Our target was the N-terminal splicing region of an intein from Flavobacterium, possibly just one domain of the protein.

The target sequence: MKTKITFLLLMIVSVTLYSFKQQTSPVLTLTNIKTNKSIKVCEKYNPDKIEALLGKAITLDKEILEKGEAPVFTFNYDGLVMEMQNDQMKLLTITNKKWKLNKFTIGVNVEDIAAVHEKHDAKFVRDRRFKVKNSKAVIFAQTDSEQKVTKLGVVF

The starting binder, an antibody Fv: VH: EVQLVESGGSVVQPGRALRLSCAASGITLSTGYTYWVRQAPGKGLEWLGYISGKEGIIYYADSVKGRFTISRDNSKNTLYLQMNSLRIEDTAVYYCAKVIYDDDDEFTGKEVWGQGTTVTVSS VL: QSVLTQPRSVSGSPGQSVTISCTGTSSRIGLWDYASWYQQHPGKAPKFMIYDDDLRPSGVPDRFSGSKSGNTASLIISGLQAEDEADYYCSSDTPRGKMVFGGGTQLTVL

Modelled complex:
Amino acid sequence: MKTKITFLLLMIVSVTLYSFKQQTSPVLTLTNIKTNKSIKVCEKYNPDKIEALLGKAITLDKEILEKGEAPVFTFNYDGLVMEMQNDQMKLLTITNKKWKLNKFTIGVNVEDIAAVHEKHDAKFVRDRRFKVKNSKAVIFAQTDSEQKVTKLGVVF
Amino acid sequence: EVQLVESGGSVVQPGRALRLSCAASGITLSTGYTYWVRQAPGKGLEWLGYISGKEGIIYYADSVKGRFTISRDNSKNTLYLQMNSLRIEDTAVYYCAKVIYDDDDEFTGKEVWGQGTTVTVSS
Amino acid sequence: QSVLTQPRSVSGSPGQSVTISCTGTSSRIGLWDYASWYQQHPGKAPKFMIYDDDLRPSGVPDRFSGSKSGNTASLIISGLQAEDEADYYCSSDTPRGKMVFGGGTQLTVL
């Protein structure tokens, strides 16, 4: 009797604590789930420091898309693409479970994101968009027919 | 019934300015995506830019950035395209288009286009 | 130059099927967005035909279908009819919110 009651109370406490973790910061953190290395994607970074923070990219491309503009740096990882310009993130996309954006990764129900973030206008049924509090950044989540996230990213 | 009507197209000389209007009925322009597209004679469609959201976030195509300005007057339910320093290559039919949302601000799978207004830039 | 490449023209006979392709021409096009398709008859505004790669707006016949694989979107028109003779444009939005159209494809029904 004591063991069953103690286990039930631990289960209830665990569910309660999990629910409170859903009320987190407006800051966007990209994390490699295996290594626990992370970056705060709304902050400025020298592009040379990205690989020190996240590890070596599969490819790193530098190109000038428009004459007279600063170069765009594109970091390609397995399941992650990041574009930077003027020491700022411009686009970030994850496509597998090696990465998470805050607590969210590929395969979560998109309604979990909707519970934390206010809706932003979208142009596609399977591309849900969300505001980031105190930022111009927009989260986008592409979904399958079961509302599971298949691509998750941020446009700055 | 949702309807968009473009107006203000005319024949003008290079270097002049022109303002196009897109008047909406049956839907408000104050939210969601509304955009301008042009089509030069015998050519394809070219997206020019859009306005989105209550905040009025605006993006421009690189080809017109700095010369064209998009604005919205919510009290008149009208989208504008201000075209400055017009060039011969700006000769086109100009369309506006509206992405249609439901009461929950979800895309309905519907997009409405106006019939277009013609701008001719010639000497 | 459009970053979405379409064939200039395709043709088919009534009752046949045709496929119109739309291929991204830069490394950035294949990472992001759903394709849309538009039909345009001469002198008319474009008509919205396919969205989210493969969904049809209300009122579009089911003989129009779409698909996307990698960097290539396809519009498939089965049971080809004379009124299908038109120009067809693909489009896609970039994640940064810019929209792009393909160069267009003239469909002739012989």

The site centred on a target loop, Lys119 through Arg126, where positive charges flanked the hydrophobic pair Phe124 and Val125. Neighbouring strands supplied more of the surface, including Glu83, Asp127, Arg128, Gln142 and Lys151.

I'll mark binder residues with H: for the heavy chain and L: for the light, so anything without a prefix belongs to the target. Numbering runs sequentially along each chain, with no antibody scheme. Each mutant was built on the best design so far, which I'll call the parent. Every structure, and every gain, loss or tie, was a computational estimate rather than a measurement.

## Mutant 1: L:D93L

When we put L:D93L into the binder, predicted affinity fell. In the parent, L:Asp93 of CDR-L3 lay against Lys123 and Phe124 and formed a salt bridge with the lysine. Leucine is similar in size but has no charge, so losing that bridge was the likely cost. The mutant could not be placed reliably on the target, which left its contacts unknown.

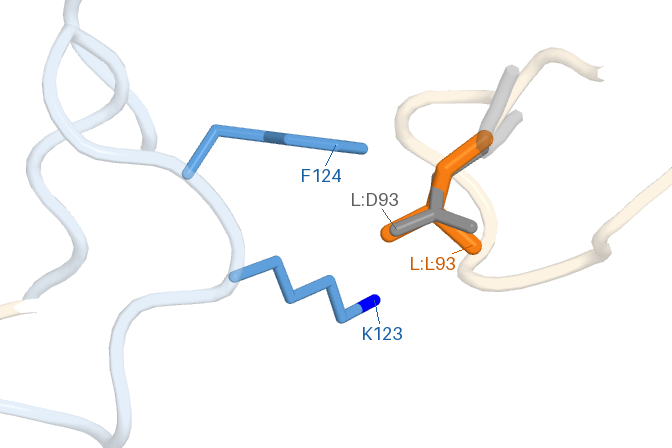
L:D93L beside Lys123 and Phe124, with the old side chain in gray, the new one in orange and target residues in blue. Only one of the repeated predictions is pictured each time, with dashes for its possible hydrogen bonds; the description keeps to bonds found in a majority of the models.

## Mutant 2: L:L55K

The modelled interaction of the L:L55K mutant lost strength against the parent. L:Leu55, in CDR-L2, had rested against Arg126. We had no trustworthy structure for the mutant, but a lysine there would bring one positive charge up to another, so repulsion was a reasonable guess.

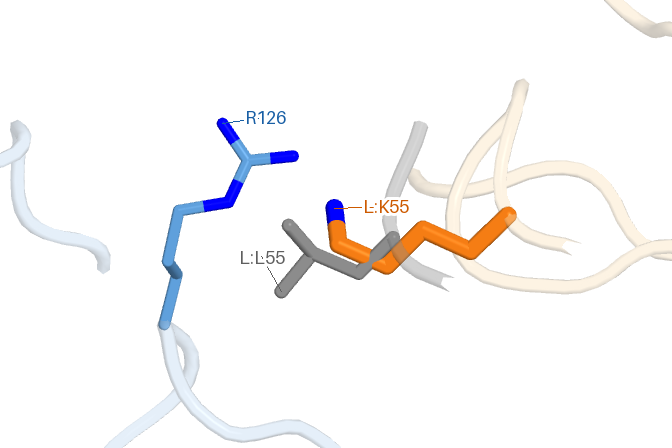
L:L55K shown with Arg126.

## Mutant 3: L:R28Y

L:R28Y was predicted to be a weaker binder than the parent. L:Arg28 reached from CDR-L1 to make a salt bridge with Glu83. Tyrosine can donate a hydrogen bond but cannot balance a carboxylate's charge. That probably mattered, although the binding geometry was again too uncertain to inspect.

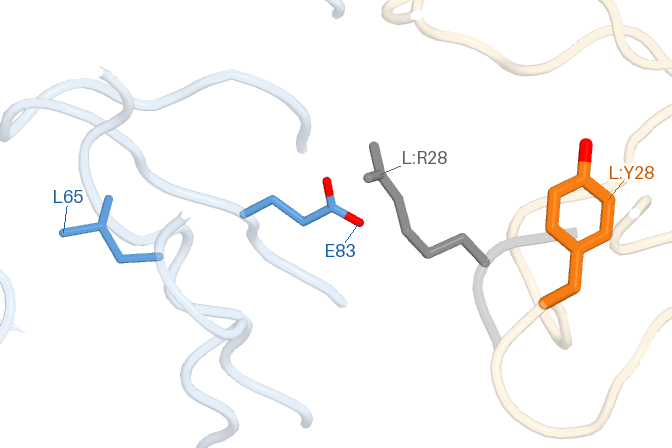
L:R28Y shown with Leu65 and Glu83.

## Mutant 4: L:L31D + L:D52S

L:L31D + L:D52S left the binder's predicted hold about as it was, and the parent stayed. Position L:31, in CDR-L1, made no lasting contact with either residue. L:Asp52, in CDR-L2, had been busy: it leaned on Phe124, hydrogen-bonded to the backbone of Val125 and Arg126, and paired with the arginine's charge. Serine only grazed those residues. Elsewhere, H:Glu55 met His120 and L:Arg96 left Lys90.

Why did giving up so much cost so little? The contacts didn't settle it, though L:Asp54 offered Arg126 another acidic partner.

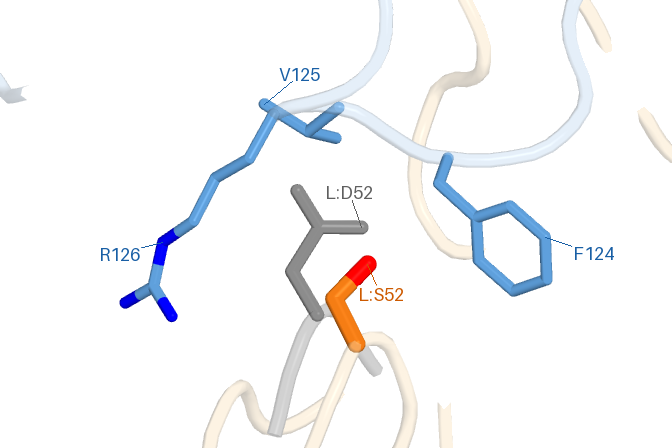
L:D52S shown with Phe124, Val125 and Arg126.

## Mutant 5: H:I57V

Computed affinity following H:I57V turned out essentially unchanged, so we kept the parent. H:Ile57, in CDR-H2, only brushed His120, and the shorter valine had no consistent partner. Contacts from H:Phe107 to Lys123 and from L:Arg96 to Lys90 also dropped away. At the rim of the interface, one methylene group apparently mattered little.

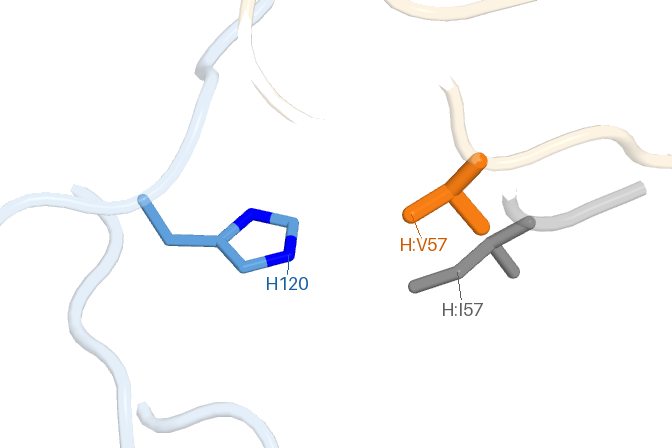
H:I57V shown with His120.

## Mutant 6: H:Y101T

H:Y101T against the parent was about equivalent in predicted binding, and was not carried forward. H:Tyr101, in CDR-H3, had hydrogen-bonded to the backbone of Ala122, which threonine scarcely reached. H:Asp105 also came close to the like-charged Asp121, and the L:Asp52 backbone lost a hydrogen bond to Arg126. The tie suggested that the large ring was dispensable.

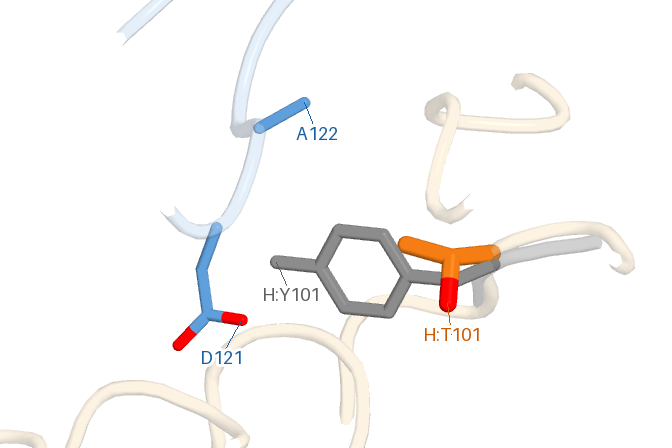
H:Y101T shown with Asp121 and Ala122.

## Mutant 7: L:D93W + L:R96T

With L:D93W + L:R96T in the binder, expected affinity dropped. Both substitutions were in CDR-L3. Tryptophan removed the charge facing Lys123 and added bulk, while threonine replaced the long arginine that had lain along Lys90 and Val155. No dependable structure emerged, and we couldn't divide the blame, but the result agreed with L:D93L in pointing to an acid at L:93.

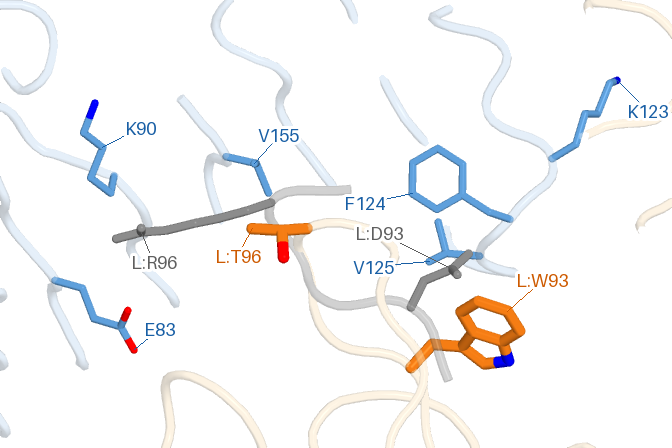
L:D93W + L:R96T shown with Lys90, Lys123, Phe124 and Val155.

## Mutant 8: L:Y34A

The L:Y34A mutant made a weaker predicted interaction than the parent. L:Tyr34, in CDR-L1, sat against Phe124, Asp127 and Gln142, with a hydrogen bond to the Arg126 backbone. Alanine has neither ring nor hydroxyl and presumably left a gap, though its complex could not be modelled with confidence.

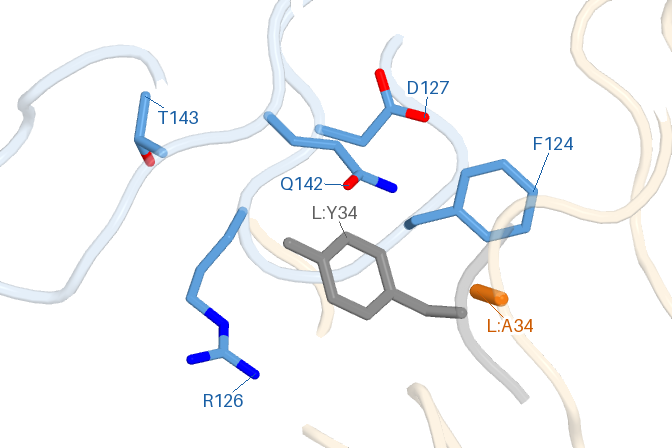
L:Y34A shown with Phe124, Arg126, Asp127 and Gln142.

## Mutant 9: L:Y34W

L:Y34W was a stronger predicted binder, and it became the parent. Tryptophan kept the tyrosine's contacts with Phe124, Asp127 and Gln142 and spread onto Arg126. The hydrogen bond to the Arg126 backbone gave way to one with Asp127, and neighbouring L:Asp33 gained one to Gln142. An indole offers a broad face along with a donor, which plausibly suited this part-aromatic, part-polar patch.

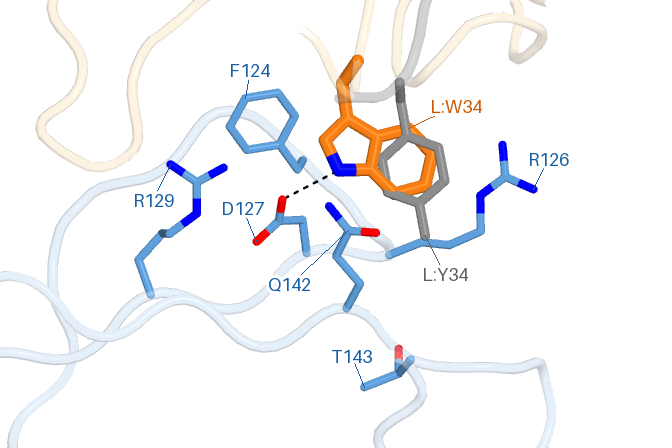
L:Y34W shown with Phe124, Arg126, Asp127 and Gln142.

## Mutant 10: H:E55D + H:F107Y

H:E55D + H:F107Y tightened the modelled hold on the target, and both were carried forward. In CDR-H2, the shorter H:Asp55 gave up the glutamate's salt bridge to Lys131. In CDR-H3, H:Tyr107 kept the phenylalanine's contacts with Lys123 and Phe124, reached Val125, and hydrogen-bonded to the Lys123 backbone. The H:Gly32 backbone also bonded to Asp121, while L:Ile29 slipped off Val81.

An added hydroxyl can anchor a ring to exposed backbone, but neither substitution was tested alone, so the credit belonged to the pair.

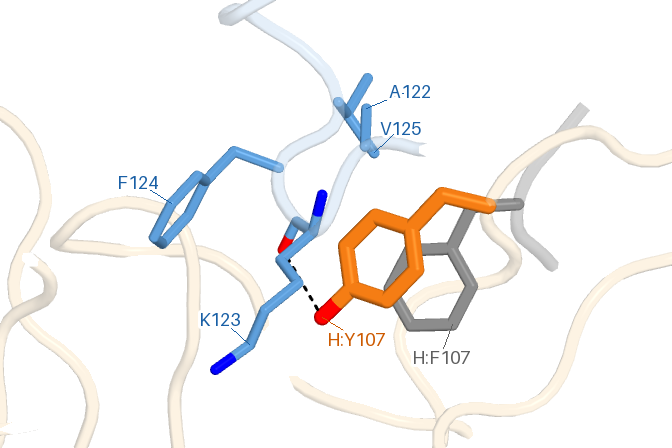
H:F107Y shown with Lys123, Phe124 and Val125.

## Mutant 11: H:I57S + L:W34Y

Predicted affinity after H:I57S + L:W34Y came out lower. Neither isoleucine nor serine at H:57 engaged the target steadily. The restored L:Tyr34 touched Phe124, Arg126 and Gln142 but missed Asp127. L:Asp33 also drew away from Gln142, and L:Asp52 lost its salt bridge to Arg126. New contacts from H:Tyr33 to the Asp121 backbone and from H:Asp62 to Glu66 evidently didn't compensate.

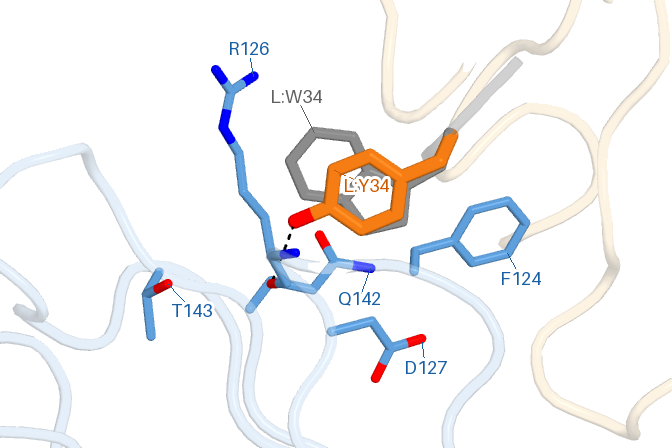
L:W34Y shown with Phe124, Arg126, Asp127 and Gln142.

## Mutant 12: L:W34Y

L:W34Y alone, against the same parent, was far weaker in the prediction. Tyrosine recovered its hydrogen bond to the Arg126 backbone, yet again missed Asp127, and L:Asp33 again lost contact with Gln142. This isolated the reversion and suggested that covering the whole patch mattered more than that bond. The contacts didn't clearly explain why the loss had been milder with H:I57S present.

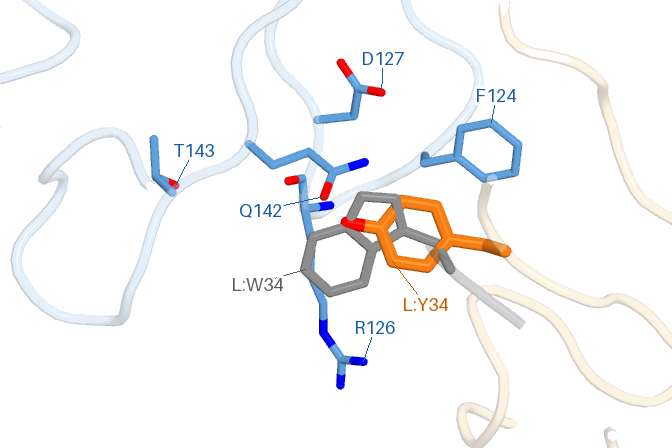
L:W34Y shown with Phe124, Arg126, Asp127 and Gln142.

## Mutant 13: H:D105G + L:W34Y

When we introduced H:D105G + L:W34Y, computed affinity fell steeply. Position H:105, in CDR-H3, only skimmed Lys119, whether as aspartate or glycine. L:Tyr34 again bonded to the Arg126 backbone and lacked the tryptophan's contact with Asp127. Since the reversion alone had caused a large drop, it was enough to account for this one, and we learned little about the glycine.

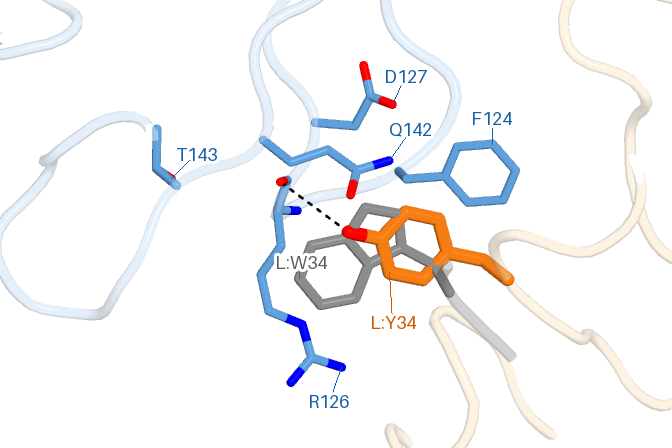
L:W34Y shown with Phe124, Arg126, Asp127 and Gln142.

## Mutant 14: H:Y101N + H:D105G

The modelled interaction of H:Y101N + H:D105G gained strength, making this mutant the parent. H:Asn101 preserved the tyrosine's hydrogen bond to the Ala122 backbone with a smaller side chain. H:Gly105 traded the aspartate's glancing contact with Lys119 for a main-chain hydrogen bond to the same Ala122 backbone. H:Glu106 gained a salt bridge to Arg128 and H:Asp55 a hydrogen bond to His120, while the H:Asp104 backbone let go of Lys119.

Perhaps less bulk, glycine's flexibility and one fewer negative charge near Asp121 let CDR-H3 settle closer. Glycine had not made this bond in the previous mutant, so the two substitutions may have cooperated.

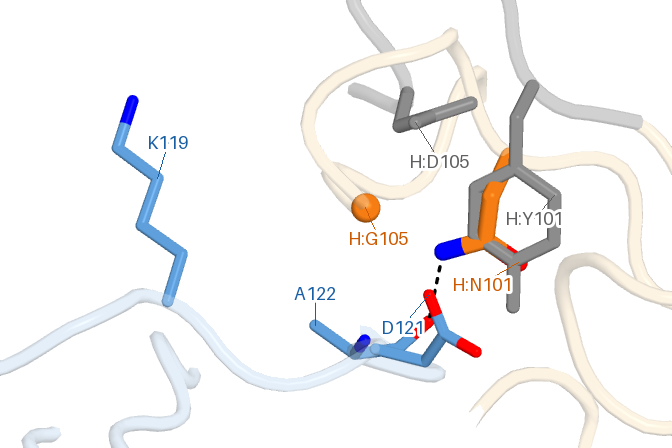
H:Y101N + H:D105G shown with Lys119, Asp121 and Ala122.

## Mutant 15: H:T34S + L:W34Y

H:T34S + L:W34Y was expected to bind more weakly than its parent. Position H:34, in CDR-H1, stayed out of steady contact before and after. On the light chain, tyrosine bonded to the Arg126 backbone but lost the tryptophan's packing and hydrogen bond with Asp127. Given the earlier reversions, that was the likelier cause.

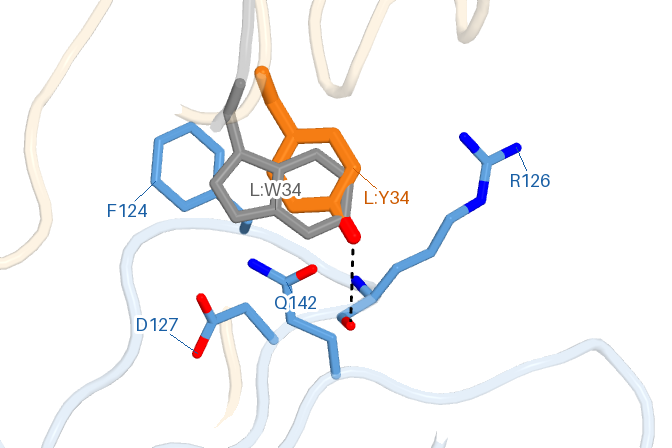
L:W34Y shown with Phe124, Arg126, Asp127 and Gln142.

## Mutant 16: L:D33N

L:D33N loosened the predicted hold relative to the parent. L:Asp33, in CDR-L1, had a hydrogen bond to Gln142 and a salt bridge to Lys151. Asparagine kept the hydrogen bond and touched Phe124, but the bridge was gone, and added contacts from H:Tyr33 to Asp121 and Ala122 didn't make up for it. With the shape nearly unchanged, charge was probably what counted.

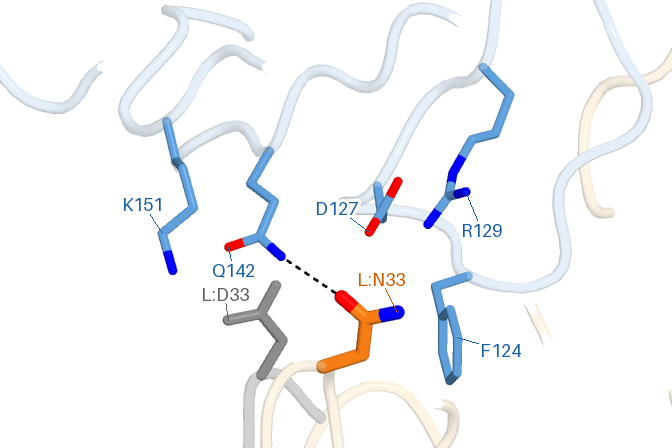
L:D33N shown with Phe124, Gln142 and Lys151.

## Mutant 17: H:Y35K + L:P95V

Modelled affinity following H:Y35K + L:P95V turned out lower. H:Tyr35, in CDR-H1, had lightly touched Lys123, whereas lysine found no stable partner. In CDR-L3, L:Pro95 had rested on Leu91, its backbone hydrogen-bonded to Arg129. Valine lost both interactions and met Phe140 and Val155 instead, while H:Tyr50 gained contact with Lys123. A less rigid loop or a positive charge near Lys123 could each have been responsible.

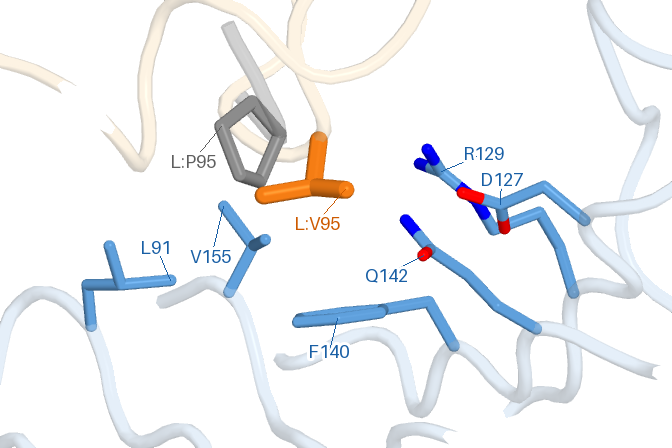
L:P95V shown with Leu91, Arg129, Phe140 and Val155.

## What the target asked for

The best design overall was mutant 14, carrying L:Y34W + H:E55D + H:F107Y + H:Y101N + H:D105G. It was predicted to bind far better than the start, with moderate confidence in the modelled interface.

Its sequence: VH: EVQLVESGGSVVQPGRALRLSCAASGITLSTGYTYWVRQAPGKGLEWLGYISGKDGIIYYADSVKGRFTISRDNSKNTLYLQMNSLRIEDTAVYYCAKVINDDDGEYTGKEVWGQGTTVTVSS VL: QSVLTQPRSVSGSPGQSVTISCTGTSSRIGLWDWASWYQQHPGKAPKFMIYDDDLRPSGVPDRFSGSKSGNTASLIISGLQAEDEADYYCSSDTPRGKMVFGGGTQLTVL

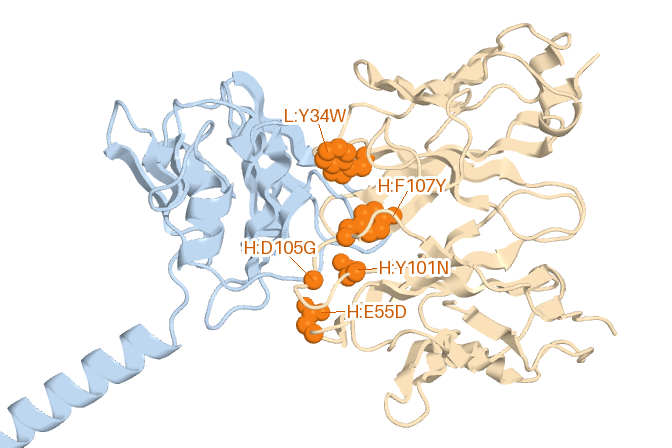
The whole final complex, with the target in pale blue, the binder in pale orange and side chains that differ from the start as orange spheres.

So what should you take home? Most clearly, the predictions favored a broad aromatic at L:34, covering Phe124, Arg126, Asp127 and Gln142. Tryptophan beat tyrosine, and tyrosine beat alanine.

They also favored matched charges: aspartate at L:93 for Lys123, aspartate at L:33 for Lys151, and arginine at L:28 for Glu83. Along the target loop, they favored tyrosine at H:107 against Lys123 and Phe124, with asparagine at H:101 and glycine at H:105 bonding to the Ala122 backbone, although those gains came only in paired substitutions. H:57 tolerated valine, and L:52 tolerated serine when changed together with L:31.

By these predictions, the things to avoid were neutralizing those matched charges, swapping the leucine at L:55 for a lysine beside Arg126, and shrinking the ring at L:34.